Reading a minibinder interface on ribosomal protein eS1

The starting design is a 65-residue minibinder modelled against the small ribosomal subunit protein eS1 from Acidilobales. All structures and binding outcomes here are computed, and none has been measured.

Target sequence: MPRPKVATRESWRIKKWYDVVAPESLGGMVIASVPALDPSYLPGRTVEITLYDITGDFTHVNTKLKFQIYGVDGTTAKTFVKGVELMRDYLRSLTRRKSSKIALIHKLTTKDGVTVRVTAVTWTQFRCKSSQKRSIRLLMKEVLESKVPQMTFDDFVKAAVFSDQEGSLAQEITARVRKICSIRKVEIAKVKVLTPPSYATSIAAVPTAQQAVKAGQQSAVVS

Starting binder: GSIDMEVNLKGMSEEEFEEFLEDLRKMLLKYAEDDVEIIFTNSKKFKPRLEKLYEEVEREIEKRQ

The binder lays its second strand along a target strand, with backbone hydrogen bonds from its F40 to the target's S33 and from its N42 to the target's I31. Its second helix runs across the target's W17, W12 and R13, while a loop reaches the target's Y52 and D53. Every mutation is made in the binder and compared with the baseline, the best design so far.

The first trial is E51M, in the second helix, where the glutamate rests against the target's W17. The variant's predicted grip is about as tight as before. Methionine lies on the same ring, and elsewhere the binder's D4 gains a salt bridge to the target's R45. The tryptophan seems content with the aliphatic part of either side chain. The mutation is not kept.

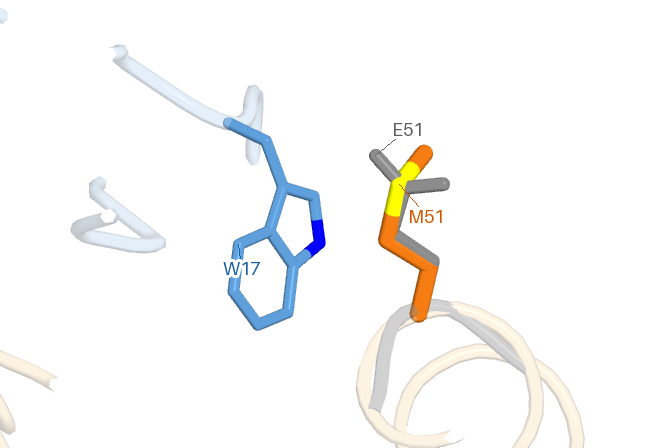
E51M beside the target's W17, with the old binder laid onto the new pose; the old side chain is gray, the new one orange and target residues blue. Only one of the repeated predictions is pictured each time, with dashes for its possible hydrogen bonds; the text follows the consensus of the predictions, so the two can differ.

One helical turn earlier, K47E replaces a lysine that touches the target's W17 and S33 and forms a salt bridge with its D19. Following K47E, the modelled complex is far less stable, so the lysine stays. No reliable pose emerges, but the likely cause is that an attraction to D19 has become a repulsion between carboxylates.

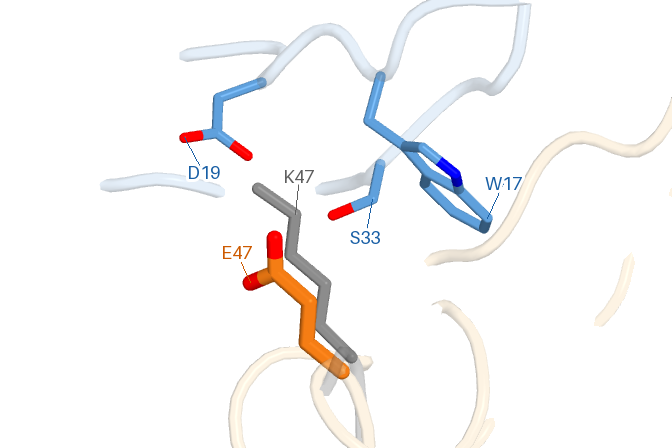
K47E laid onto the earlier design's pose, with the target's W17, D19 and S33.

E58D shortens a glutamate in the same helix that leans on the target's R13. Predicted binding stays put. The aspartate instead touches and hydrogen-bonds to the target's W12, while the binder's E62 leaves R13 for a salt bridge with the target's R9. These contacts look interchangeable, and the baseline stands.

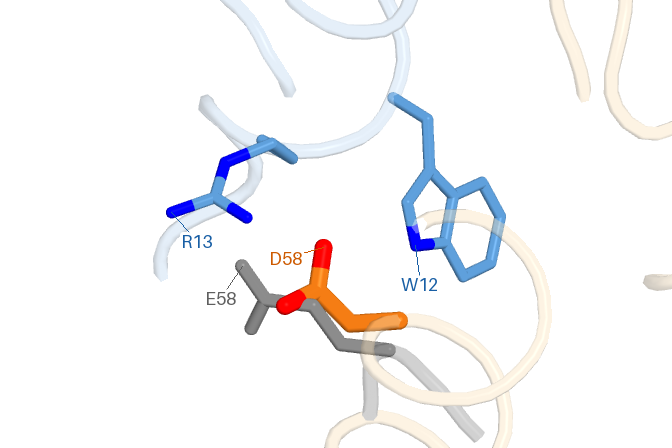
E58D with the target's W12 and R13.

F40A removes the ring from a second-strand residue that sits against the target's W17 and P35. It appears to impair predicted binding severely, and is dropped. The variant cannot be placed with confidence. Alanine can still make backbone hydrogen bonds, so the loss probably reflects the space left where the ring fitted.

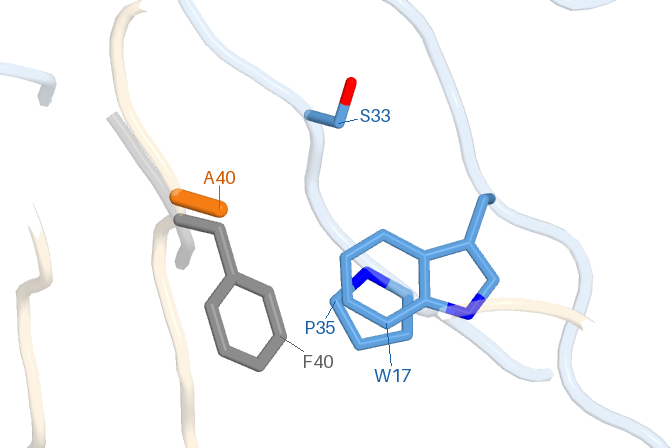
F40A with the target's W17, S33 and P35.

F40Y keeps that ring, the one against W17 and P35, and adds a hydroxyl. If the binder takes on F40Y, its computed engagement with the target will likely be greatly impaired. Again there is no trustworthy pose, and phenylalanine stays. Aromaticity is evidently not enough; the site may lack room or a polar partner for the hydroxyl.

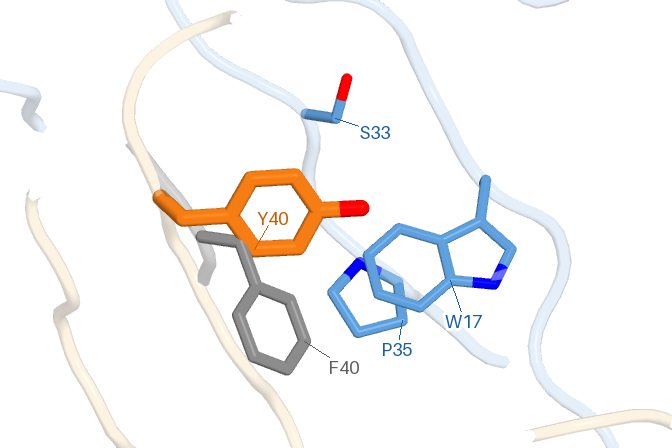
F40Y with the target's W17, S33 and P35.

I61W enlarges a residue late in the second helix that packs against the target's W12. According to the prediction, the binder is no better or worse at holding the target. The new indole only grazes W12, though the binder's Y54 picks up the target's K15. The added bulk seems to find little to cover, and is not adopted.

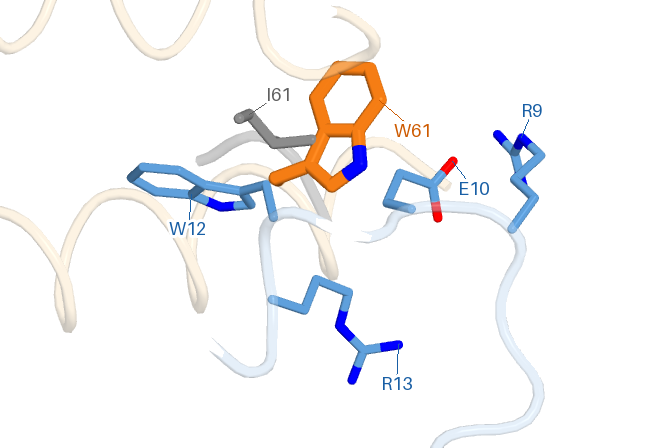
I61W with the target's R9, E10, W12 and R13.

Back on the second strand, T41D changes a threonine that contacts the target's I49. The variant's predicted grip is far looser, and threonine is retained. With no dependable pose to inspect, I would infer that a carboxylate pays heavily for giving up water beside this hydrophobic side chain.

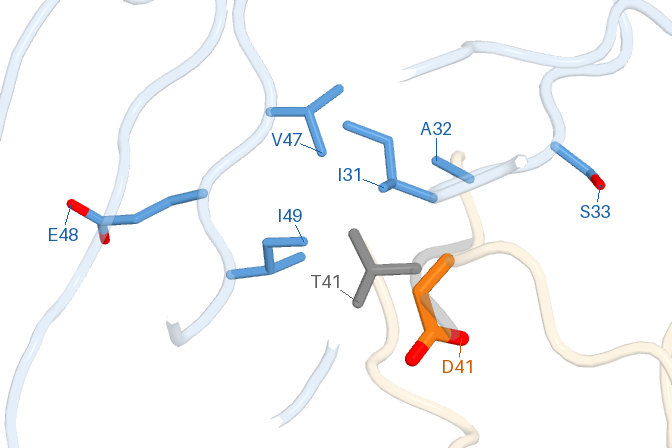
T41D laid onto the earlier design's pose, with the target's I31, A32, S33, V47, E48 and I49.

F40L puts a branched aliphatic side chain in place of the ring against the target's W17 and P35. The modelled complex is less stable, though the drop is smaller than with alanine or tyrosine. Its pose is also uncertain, and it is discarded. Together the three substitutions suggest a snug nonpolar site that leucine fills only partly and a plain phenyl ring fits best.

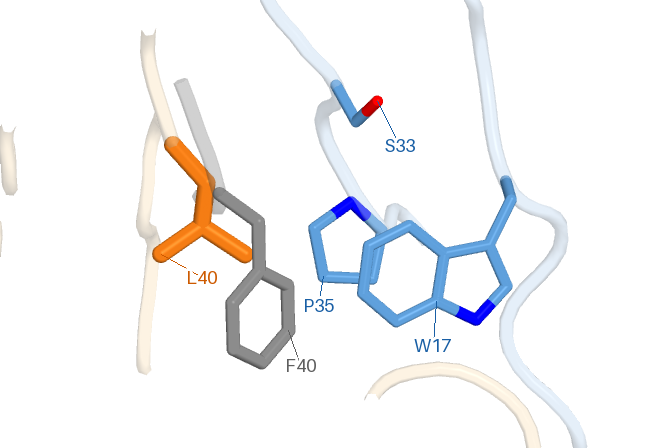
F40L with the target's W17, S33 and P35.

K10H alters the loop lysine that lies against the target's Y52 and D53 and forms a salt bridge with the latter. Predicted binding goes up, and this becomes the baseline. Histidine keeps the Y52 contact and hydrogen-bonds to D53, while the binder's E62 loses touch with the target's R13. A compact ring may serve both neighbours with less loss of flexibility than a long lysine.

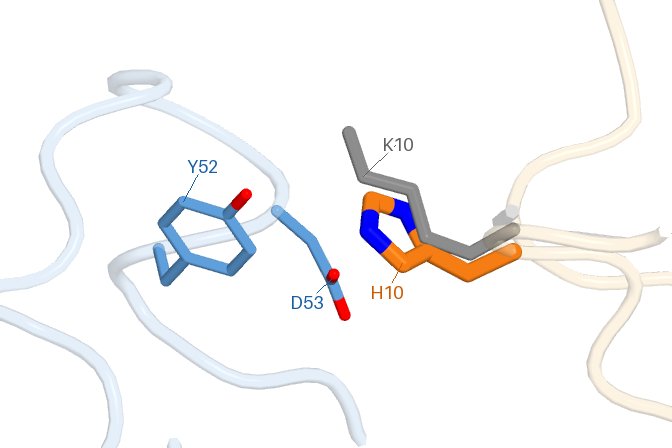
K10H with the target's Y52 and D53.

On that background, T41I swaps the hydroxyl-bearing threonine next to the target's I49 for a larger, nonpolar residue. It appears to improve predicted binding and is carried forward. Isoleucine reaches the target's V47 as well as I49, although the binder's E6 loses its hydrogen bond to the target's E48 backbone. Its branched shape suits a strand, and a hydrophobic patch would explain both this result and the aspartate's.

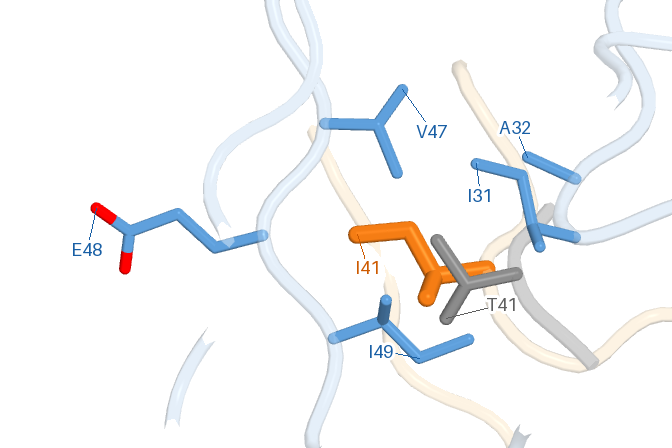
T41I with the target's I31, A32, V47, E48 and I49.

E37R reverses the charge of a second-strand glutamate that forms a salt bridge with the target's R45. With this mutation, computed engagement will likely be enhanced, so it joins H10 and I41 in the baseline. The arginine lies against the target's Y41, where a guanidinium can interact favorably with an aromatic ring. It also brings positive charge close to R45, so the contacts explain the gain only in part.

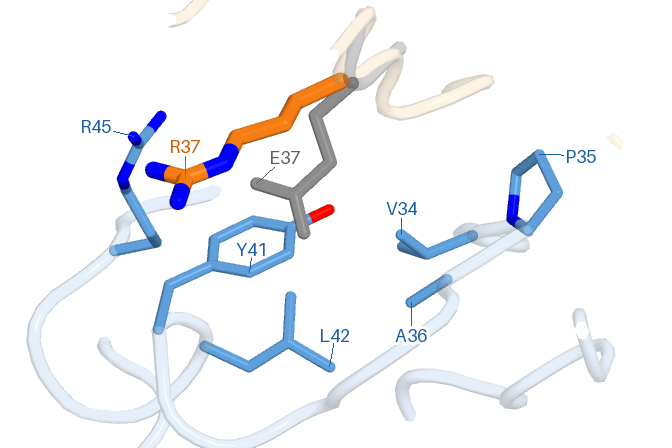
E37R with the target's V34, P35, A36, Y41, L42 and R45.

A32Y enlarges a loop alanine that, in the current baseline, makes a backbone hydrogen bond to the target's W12. The prediction has the binder holding the target about equally well. Tyrosine keeps that bond and adds no contact, presumably because the interaction belongs to the main chain. Alanine remains.

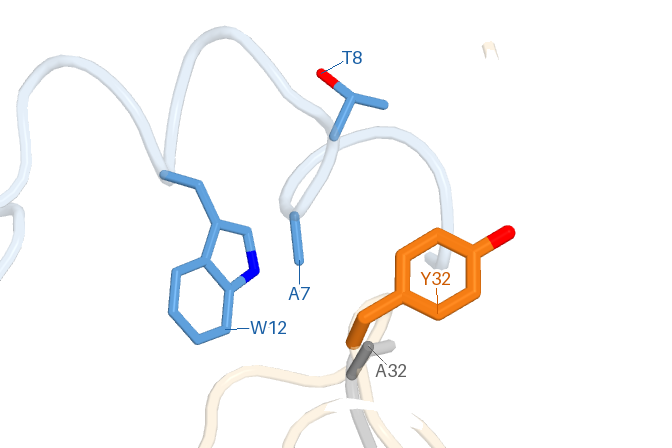
A32Y with the target's A7, T8 and W12.

I38V trims a second-strand residue that only brushes the target's S33, V34 and P35. The predicted grip is no tighter or looser. Valine is just as marginal at the interface, so the missing carbon probably matters little to the target. The baseline is unchanged.

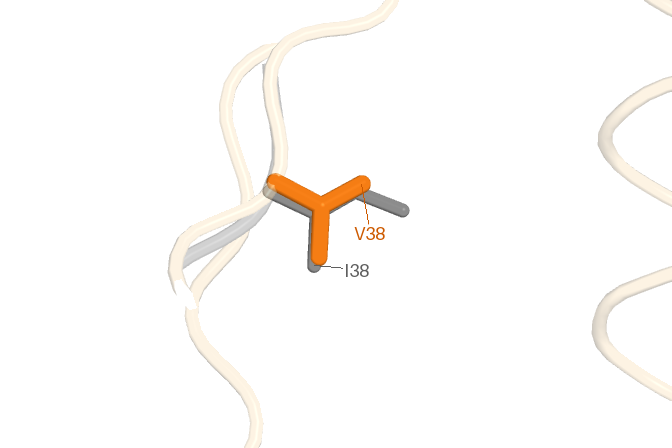
I38V, with no target residue close enough to be drawn.

L28K puts a charge in the first helix, where leucine sits against the target's W12. The modelled complex is less stable, and the mutation is set aside. The lysine ends up near the target's positively charged K15, and the binder's A32 and V57 also lose W12, while its Q65 loses R9. New contacts with the target's R45 do not compensate. Repulsion and poorer cover of the tryptophan probably both contribute.

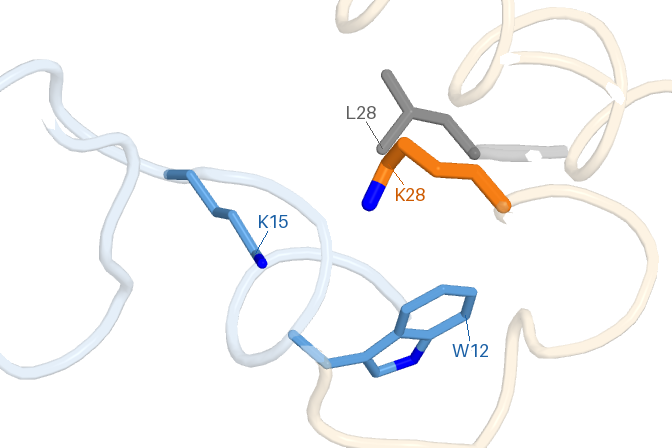
L28K with the target's W12 and K15.

Y54F removes the hydroxyl from a second-helix tyrosine that touches the target's W12, K15, W17 and P35. Predicted binding holds steady. Phenylalanine gives up only K15, suggesting that the ring does most of the work. Tyrosine is kept.

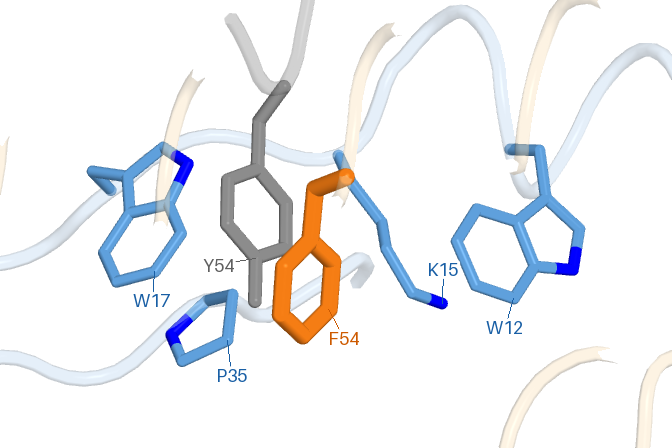
Y54F with the target's W12, K15, W17 and P35.

The best design overall carries K10H, T41I and E37R. It is predicted to bind far better than the starting design, with a confidently modelled interface.

Final binder: GSIDMEVNLHGMSEEEFEEFLEDLRKMLLKYAEDDVRIIFINSKKFKPRLEKLYEEVEREIEKRQ

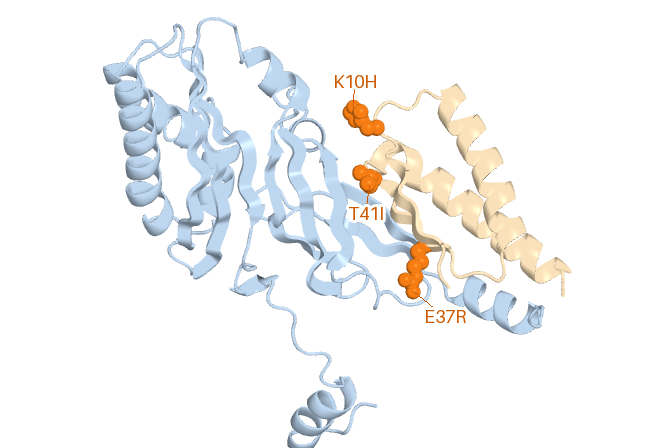
The whole final complex, with the target pale blue, the binder pale orange and side chains that differ from the start as orange spheres.

The predictions favor a binder that pairs with the target's strand at I31 and S33 and covers its two tryptophans, W12 and W17. On the binder, they favor phenylalanine at 40 against the target's W17 and P35, lysine at 47 facing D19, a branched hydrophobe at 41 near V47, and leucine at 28 on W12. Histidine at 10 suits the target's Y52 and D53, and arginine at 37 suits its Y41, even at the cost of a salt bridge in each case.

Either tyrosine or phenylalanine serves at binder position 54, and positions 32, 38, 51, 58 and 61 tolerate the substitutions tried without predicted gain. The predictions argue against an acid at 41 or 47, a lysine at 28, and shrinking or hydroxylating the ring at 40.